A single aspartate stands out on the target's binding surface, placing a negative charge on a strand beside hydrophobic side chains. The target is a lipocalin-like domain-containing protein from Flavobacteriales, and the binder is a nanobody (VHH). All structures and changes in binding described here are predictions, not measurements.

Target sequence: MKISATKIKTLQVLLLLTCSLLSLSCDNNQKRTEIKQELLTGSWKDTSPSALHFTLFNDGTARSDNMKTLLYKNWSVKGNQITFTVESIGNGTSSTDKITYIVEKLTDKEMVLRSGESIYKYKKK

Starting nanobody: QVQLQESGGGLVQAGGSLRLSCAAAGRTDGLLSMGWFRQAPGKEREFVGTMNWASGSTYYADSVKGRFIISRDNAKNTVYLQMNSLKPEDTAVYYCAALVINRALGQMHWYWGQGTQVTVSS

Co-folded model of the target and the binder:
Amino acid sequence: MKISATKIKTLQVLLLLTCSLLSLSCDNNQKRTEIKQELLTGSWKDTSPSALHFTLFNDGTARSDNMKTLLYKNWSVKGNQITFTVESIGNGTSSTDKITYIVEKLTDKEMVLRSGESIYKYKKK
Amino acid sequence: QVQLQESGGGLVQAGGSLRLSCAAAGRTDGLLSMGWFRQAPGKEREFVGTMNWASGSTYYADSVKGRFIISRDNAKNTVYLQMNSLKPEDTAVYYCAALVINRALGQMHWYWGQGTQVTVSS
Repeated sequence: MKISATKIKTLQVLLLLTCSLLSLSCDNNQKRTEIKQELLTGSWKDTSPSALHFTLFNDGTARSDNMKTLLYKNWSVKGNQITFTVESIGNGTSSTDKITYIVEKLTDKEMVLRSGESIYKYKKK
Repeated sequence: QVQLQESGGGLVQAGGSLRLSCAAAGRTDGLLSMGWFRQAPGKEREFVGTMNWASGSTYYADSVKGRFIISRDNAKNTVYLQMNSLKPEDTAVYYCAALVINRALGQMHWYWGQGTQVTVSS
């Protein structure tokens, strides 16, 4: 009986400590700062004058849909920011750059990205 | 931070030619491309053509390929659009555009000129 009662108390304390720590740390911070990646995947029509349409895939790759010399290649999300890898293709040469936008709005139909003072608006196809 | 100054628009008969120019001034470090877009009344702005600034390579919309030629003058940060065999469907306001990257901030910005009218009469 004493051995069983001690084991139960030790297990109960460990379970309570692990649950409490994991719940307090993970759920609140992640929900407030994370963007739902499911909403990002798909094809986006750029309704700004630049008209740079792209498709985002679940595996973190991207495709430019209407521009052949400026290609979105990869995307990732951290907090409220999306970062693209962009390839600028020339004759026999190319360059690669990382471009980060603040996601100001994201729904199943619309996205608004900010770069400094510039705002870009998209509609999901 | 980048100012674009366009010139060369006007009225021309179908089959004729015009040459547009656009000079970039201000902070042009990080210039990735310069090019041209156009917008007809009641339509969305559409891509015409662009030049990669590092390589000089060009890319054109299908509707203008073989008729329009983009060239540049690196010493003046100036891009040109030679428009040949013009059609009434080419009537639009033509906008110069510059794509500039700020690598320190990881930001990419489009800059636009005020536009120049091209009118092609039948």

Numbering is sequential along each chain, not by an antibody scheme. Edits and residues belong to the binder unless labeled as the target's. In the starting model, the aspartate, target Asp97, forms a salt bridge with Arg103 of CDR3. CDR2 meets the target's loops around Thr69 and Asn91, and framework residues lie against target Pro49 and Met67.

## Trial 1: Positions 99, 107 and 109

Predicted affinity after the CDR3 edits p.Leu99Val, p.Gln107Glu and p.His109Asn stands above that of the starting design. His109 packs against target Ser115 and hydrogen-bonds to target Ser118, whereas Asn109 bonds to target Ser115, Ser118 and Tyr120. A compact amide that both donates and accepts hydrogen bonds plausibly suits these hydroxyl-bearing residues.

Val99 only grazes target Leu70, where leucine packs, and position 107 stays peripheral. Nearby, Met108 gains packing on target Tyr72, and the backbones of Met108 and Trp110 bond to target Ser115 and Tyr120, respectively. No edit can be credited alone, and all three are carried forward.

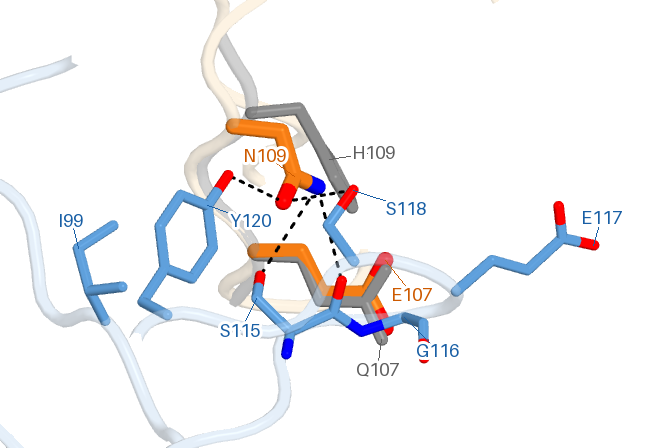
Edits p.His109Asn and p.Gln107Glu near target Ser115, Gly116, Ser118 and Tyr120, with old side chains in gray, new ones in orange and target residues in blue. Here and below, any dashes link polar atoms that lie close in one sampled model; a bond that most other predictions lack is treated as absent in the text.

## Trial 2: Position 33

The modeled complex suggests that p.Ser33Phe in CDR1 tightens binding relative to the best design so far. Serine makes no lasting contact, while phenylalanine packs against target Thr69, Leu70 and Ser88. The ring probably fills space that serine cannot reach and covers nonpolar surface on the leucine. The edit is kept.

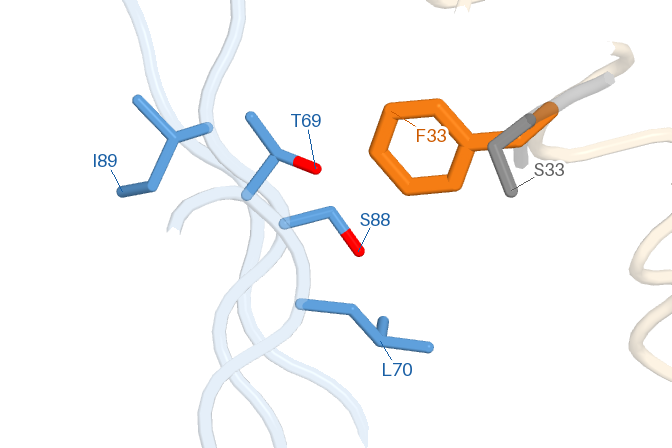
Edit p.Ser33Phe beside target Thr69, Leu70 and Ser88.

## Trial 3: Positions 32, 33 and 110

Against the best design so far, p.Leu32Asn and p.Phe33Ser in CDR1, with p.Trp110Phe in CDR3, likely lose on predicted binding. Position 32 trades packing on target Ser88 for a hydrogen bond, and Ser33 gives up the ring's contacts. Phe110 keeps tryptophan's contact with target Ser50 and backbone bond to target Tyr120, and adds packing on target Leu52 and Tyr120. Ile101 loses its packing on target Ile99.

Given trial 2, removing Phe33 probably contributes to the loss, but this combination does not isolate position 110. The set is discarded.

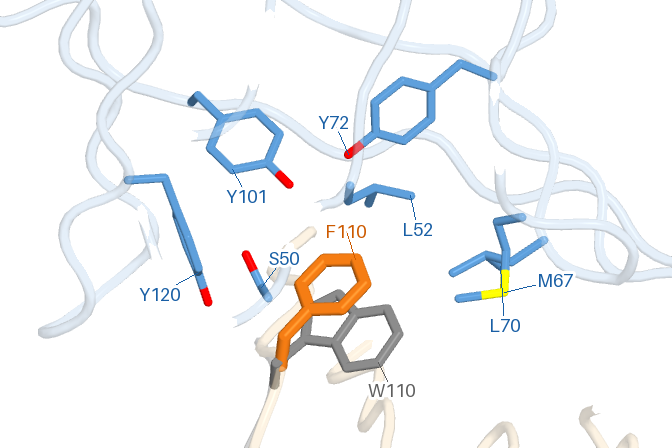
Edit p.Trp110Phe among target Ser50, Leu52, Leu70 and Tyr120.

## Trial 4: Position 52

Predicted affinity after p.Asn52Leu in CDR2 is about level with that of the best design so far. Asparagine packs on target Gly90, and leucine extends that contact to target Ser88 and Ile89. Some packing is gained elsewhere, but Phe33 leaves target Thr69, and the hydrogen bonds from Ser57 to the target Asn91 backbone and from Asn109 to target Ser115 disappear. Gains and losses may cancel, and Asn52 stays.

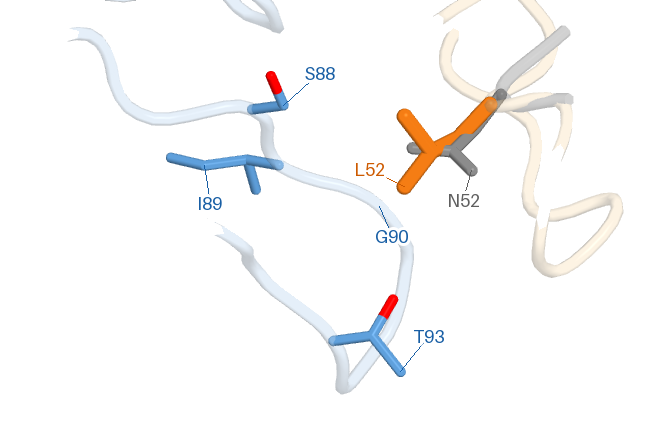
Edit p.Asn52Leu next to target Ser88, Ile89 and Gly90.

## Trial 5: Position 109

The model suggests that p.Asn109Met in CDR3 loosens binding relative to the best design so far. Methionine packs on target Ser115 but replaces none of asparagine's hydrogen bonds to target Ser115, Ser118 and Tyr120. A largely nonpolar side chain appears to be a poor partner for this polar patch, even with new packing between framework Phe47 and target Met67. Asn109 is retained.

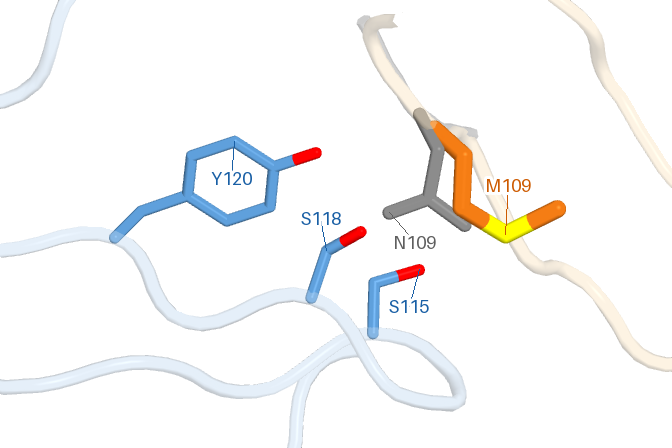
Edit p.Asn109Met facing target Ser115, Ser118 and Tyr120.

## Trial 6: Positions 33, 99 and 109

Against the best design so far, p.Phe33Gln in CDR1, with p.Val99Leu and p.Asn109Val in CDR3, is predicted to lose heavily on binding. Gln33 hydrogen-bonds to target Thr69 and Ser88 but lacks the ring's packing on target Leu70. Leu99 regains contact with that leucine, while Val109 only brushes asparagine's former partners.

The variant thus puts a polar group where a ring packs and a nonpolar group where an amide bonds. Both may be costly, though their shares are unknown. None of the edits is kept.

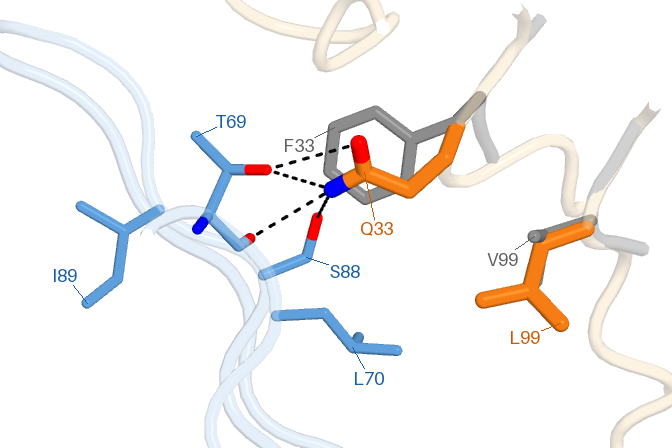
Edits p.Phe33Gln and p.Val99Leu with target Thr69, Leu70 and Ser88.

## Trial 7: Positions 101, 103 and 106

Predicted affinity after the CDR3 edits p.Ile101Leu, p.Arg103Asn and p.Gly106Leu falls far below that of the best design so far. Before the edits, Ile101 packs on target Asp97 and Ile99, Arg103 pairs with target Asp97, and Gly106 makes a backbone-to-backbone hydrogen bond with target Thr100.

The variant has no reliable docking arrangement, so its contacts cannot be described. Removing a charge while reshaping the side chains around it may disrupt the loop's fit along this strand. The set is dropped.

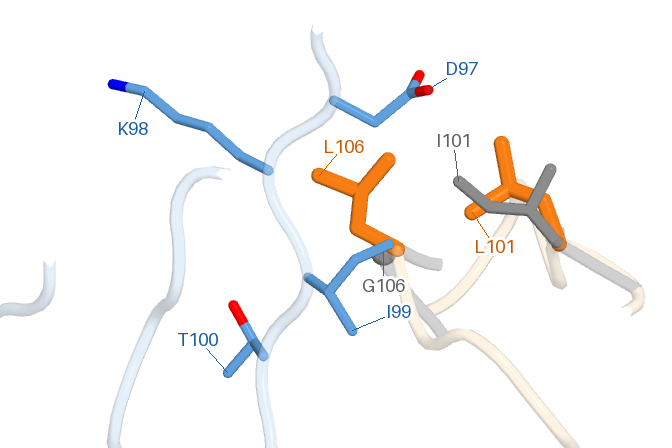
Edits p.Ile101Leu and p.Gly106Leu laid onto the earlier design's pose, beside target Asp97, Ile99 and Thr100.

## Trial 8: Position 103

The modeled complex suggests that p.Arg103Tyr in CDR3 weakens binding relative to the best design so far. Tyrosine still packs on target Asp97 but, being neutral, cannot form the salt bridge. Phe33 and Asn52 also lose packing on target Thr69 and Gly90, respectively. The result suggests that arginine's charge matters here as well as its reach. Arg103 stays.

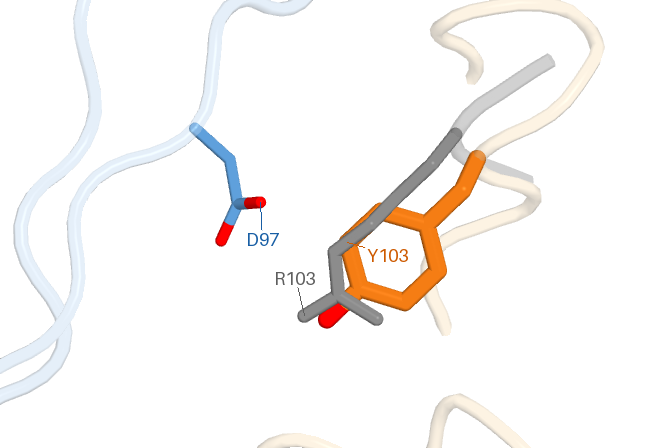
Edit p.Arg103Tyr opposite target Asp97.

## Trial 9: Position 106

Against the best design so far, p.Gly106Ala in CDR3 likely ties on predicted binding. The main-chain hydrogen bond with target Thr100 persists, and Phe33 exchanges packing on target Thr69 for target Met67. Because the bond needs no side chain, an added methyl group seems to be tolerated without benefit. The edit is not adopted.

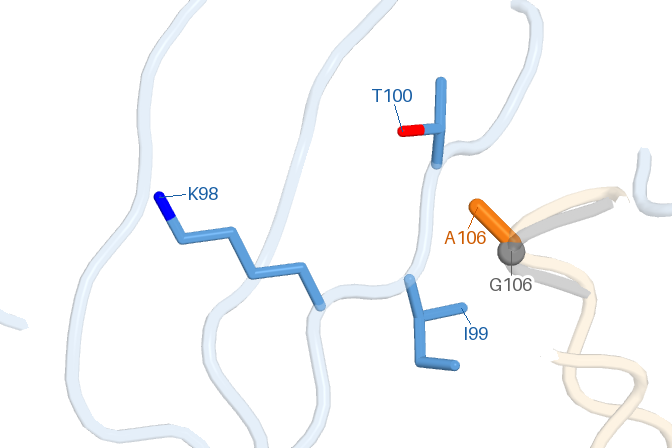
Edit p.Gly106Ala alongside target Lys98, Ile99 and Thr100.

## Trial 10: Position 109

Predicted affinity after p.Asn109Gly in CDR3 stands below that of the best design so far. Glycine makes only glancing contact with target Ser118 and Tyr120, and asparagine's hydrogen bonds are gone. Since both methionine and the absence of a side chain fare worse, the amide probably contributes through bonding and not merely by being small. Asn109 remains.

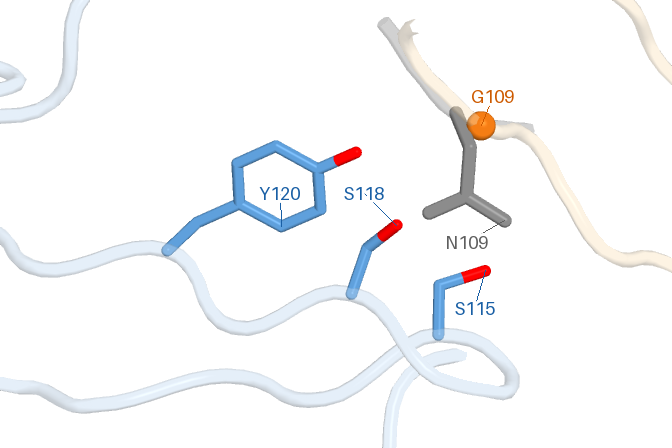
Edit p.Asn109Gly near target Ser115, Ser118 and Tyr120.

## Trial 11: Positions 106, 108 and 110

The model suggests that the CDR3 edits p.Gly106Tyr, p.Met108Ile and p.Trp110Leu greatly loosen binding relative to the best design so far. The original residues bond through their backbones to target Thr100, Ser115 and Tyr120, respectively. Met108 also packs on target Leu70 and Ile99, and Trp110 on target Ser50.

No dependable pose emerges for the variant. Bulk at 106, branching at 108 or loss of the ring at 110 could each disturb this closely fitted segment. All three edits are rejected.

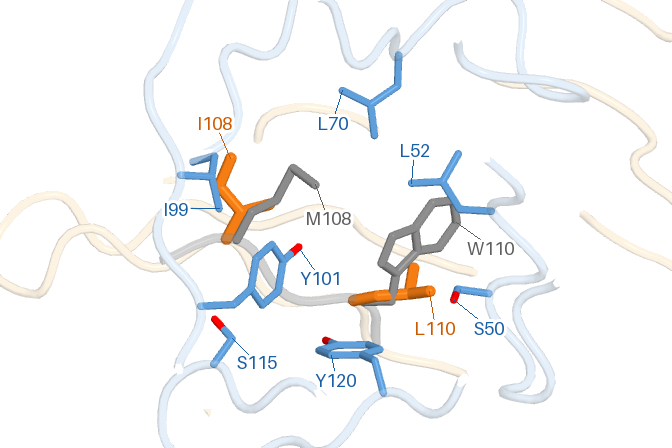
Edits p.Met108Ile and p.Trp110Leu superimposed on the earlier design's pose, with target Ser50, Leu70, Ile99 and Tyr120.

## Trial 12: Position 110

Against the best design so far, p.Trp110Phe in CDR3 likely wins on predicted binding. Phenylalanine preserves the packing on target Ser50 and the backbone bond to target Tyr120, and adds contact with target Leu52. Phe47 gains packing on target Met67. The smaller ring may seat better than the indole, enough to outweigh the loss of Asn109's bonds to target Ser115 and Tyr120.

The edit is carried forward. Its benefit here suggests that the loss in trial 3 comes from the CDR1 edits.

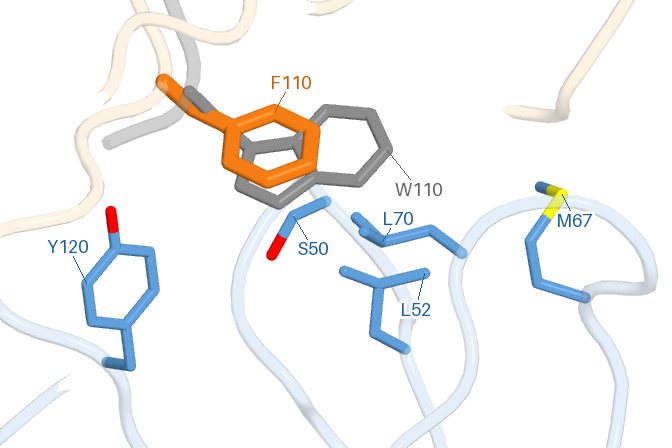
Edit p.Trp110Phe with target Ser50, Leu52, Met67 and Tyr120.

## Trial 13: Positions 57, 101 and 109

Predicted affinity after p.Ser57His in CDR2, with p.Ile101Tyr and p.Asn109Met in CDR3, lies far below that of the best design so far. Beforehand, Ser57 packs on target Gly90 and Asn91, Ile101 packs on target Asp97 and Ile99, and Asn109 bonds to target Ser118.

The variant cannot be placed on the target with confidence. Met109 is already unfavorable alone in trial 5, and the new rings may crowd sites occupied by smaller residues. The set is not kept.

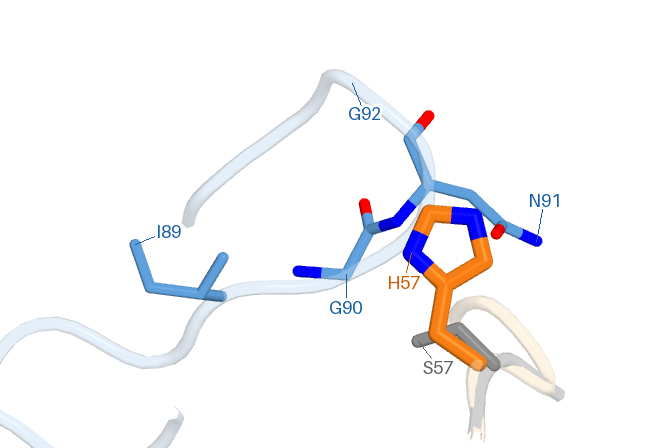
Edit p.Ser57His laid onto the earlier design's pose, near target Ile89, Gly90 and Asn91.

## Trial 14: Positions 30, 109 and 110

The modeled complex suggests that p.Gly30Asn in CDR1, with p.Asn109His and p.Phe110Trp in CDR3, loosens binding relative to the best design so far. Position 30 has no persistent contact in either form, and histidine keeps the bond to target Ser118. Tryptophan packs on target Ser50 and Tyr120 but loses target Leu52. Framework Glu44 gains a salt bridge with target Lys45.

The contacts alone do not explain the loss well, although it agrees with trial 12's preference for phenylalanine over tryptophan. The edits are discarded.

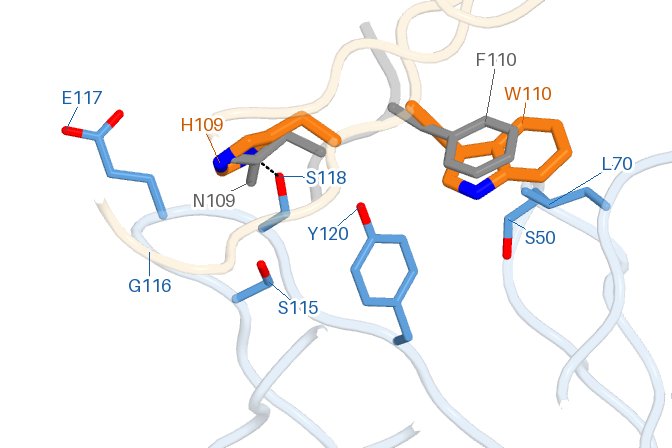
Edits p.Phe110Trp and p.Asn109His beside target Ser50, Ser115, Ser118 and Tyr120.

## Trial 15: Positions 52, 106 and 110

Against the best design so far, p.Asn52Asp in CDR2, with p.Gly106Ala and p.Phe110Tyr in CDR3, is predicted to win on binding. The binder shifts on the target. Position 52 leaves target Ile89 and Gly90 to hydrogen-bond with target Thr69, while Ala106 keeps the backbone bond to target Thr100.

Position 110 moves from target Ser50 and Leu52 to pack on target Pro49, Ser118, Ile119 and Tyr120. Its backbone now bonds to target Ser118, and its hydroxyl, which phenylalanine lacks, bonds to the target Ile119 backbone. Phe33 exchanges target Thr69 and Ser88 for target Met67, and framework Phe37 and Phe47 settle on target Pro49 and Ala51, respectively.

Alanine alone is neutral in trial 9, so positions 52 and 110 are the likelier contributors. All three edits are carried forward.

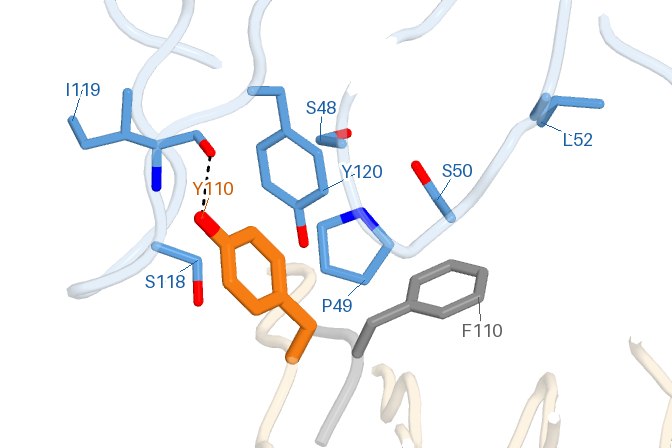
Edit p.Phe110Tyr among target Pro49, Ser118, Ile119 and Tyr120.

## Trial 16: Position 52

Predicted affinity after p.Asp52Asn in CDR2 stands below that of the best design so far. Asparagine still bonds to target Thr69 and also reaches its backbone, but Tyr59 loses its bonds to target Thr69 and the target Lys68 backbone. Aspartate, whose carboxylate only accepts hydrogen bonds, may better support the surrounding polar network. This reversal isolates a benefit of Asp52 in the shifted arrangement, and it stays.

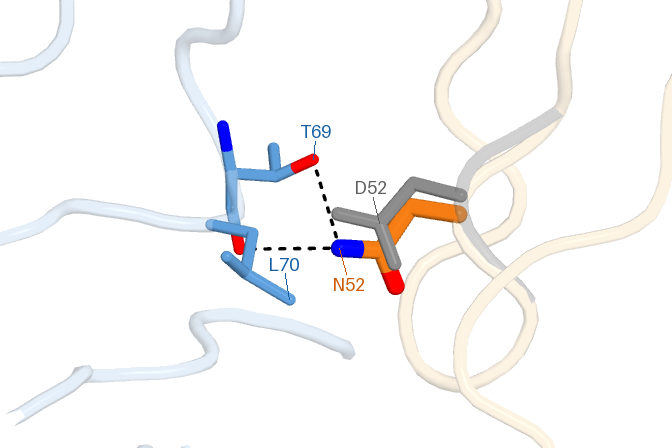
Edit p.Asp52Asn beside target Thr69 and Leu70.

## Trial 17: Positions 33, 99 and 110

The model suggests that p.Phe33Tyr in CDR1, with p.Val99Leu and p.Tyr110Asp in CDR3, greatly weakens binding relative to the best design so far. Tyr33 keeps packing on target Leu70 and bonds to its backbone and to target Thr69, but leaves target Met67. Leu99 loses valine's packing on target Ser50 and makes only slight contacts. Asp110 bonds to target Ser118 and Tyr120 yet has none of the ring's packing, and Ser55 detaches from target Thr69.

Replacing a well-packed ring with a small charged group is a plausible cause, though not an isolated one. The set is rejected.

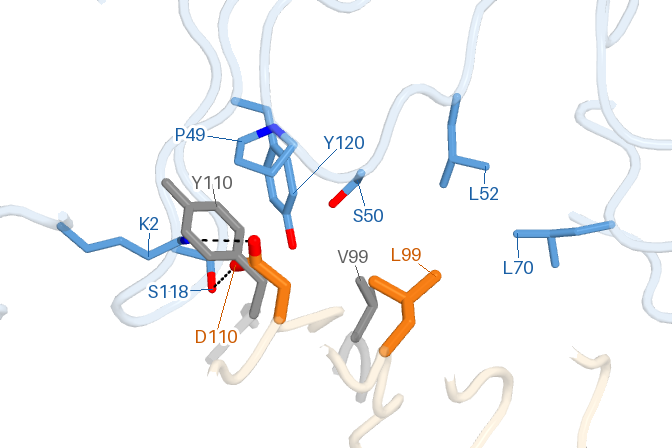
Edits p.Tyr110Asp and p.Val99Leu with target Pro49, Ser50, Ser118 and Tyr120.

## Trial 18: Positions 33, 59 and 101

Against the best design so far, p.Phe33Trp in CDR1, p.Tyr59Arg in CDR2 and p.Ile101Thr in CDR3 likely lose by a wide margin on predicted binding. Before the edits, Phe33 packs on target Met67 and Leu70, and Ile101 on target Asp97 and Ile99. Tyr59 packs on target Met67 and bonds to target Lys68 and Thr69.

The variant yields no trustworthy pose. A bulkier ring, a positive charge near a target lysine and a less hydrophobic residue at 101 could each contribute. None is kept.

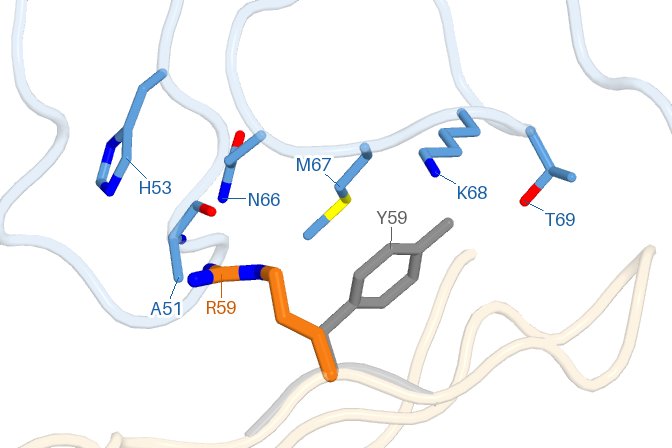
Edit p.Tyr59Arg superimposed on the earlier design's pose, near target Met67, Lys68 and Thr69.

## The resulting design

The best design overall comes from trial 15 and carries p.Ser33Phe, p.Asn52Asp, p.Leu99Val, p.Gly106Ala, p.Gln107Glu, p.His109Asn and p.Trp110Tyr. Its predicted binding is far stronger than that of the starting design, and its interface is modeled with confidence.

Final sequence: QVQLQESGGGLVQAGGSLRLSCAAAGRTDGLLFMGWFRQAPGKEREFVGTMDWASGSTYYADSVKGRFIISRDNAKNTVYLQMNSLKPEDTAVYYCAAVVINRALAEMNYYWGQGTQVTVSS

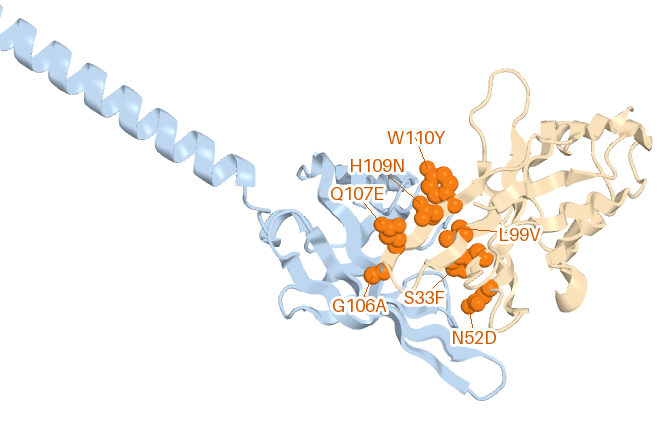
The whole final complex, with the target in pale blue, the binder in pale orange and side chains that differ from the start as orange spheres.

## What the predictions favor

The predictions favor a CDR3 that lies closely along the target's strands. It needs a positive side chain at 103 for target Asp97 and a compact, hydrogen-bonding amide at 109 for target Ser118. Position 110 prefers a single aromatic ring to tryptophan, with tyrosine adding a backbone partner in target Ile119. Glycine or alanine at 106 preserves the main-chain bond to target Thr100. Ile101 and Met108 cover target Ile99, and variants that replace either lose their pose, though always alongside other edits.

On the other side of the site, the models favor phenylalanine at 33 against target Met67 and Leu70. They also favor aspartate at 52, which joins Ser55 and Tyr59 in bonding to target Thr69. Framework Phe37, Phe47 and Trp112 complete the interface around target Pro49 and Ala51.

The predictions argue against removing the charge at 103, placing methionine or glycine at 109, or returning to serine at 33 or asparagine at 52. Bulky residues at 106 and nonaromatic ones at 110 also look unfavorable, although that evidence comes only from combined edits.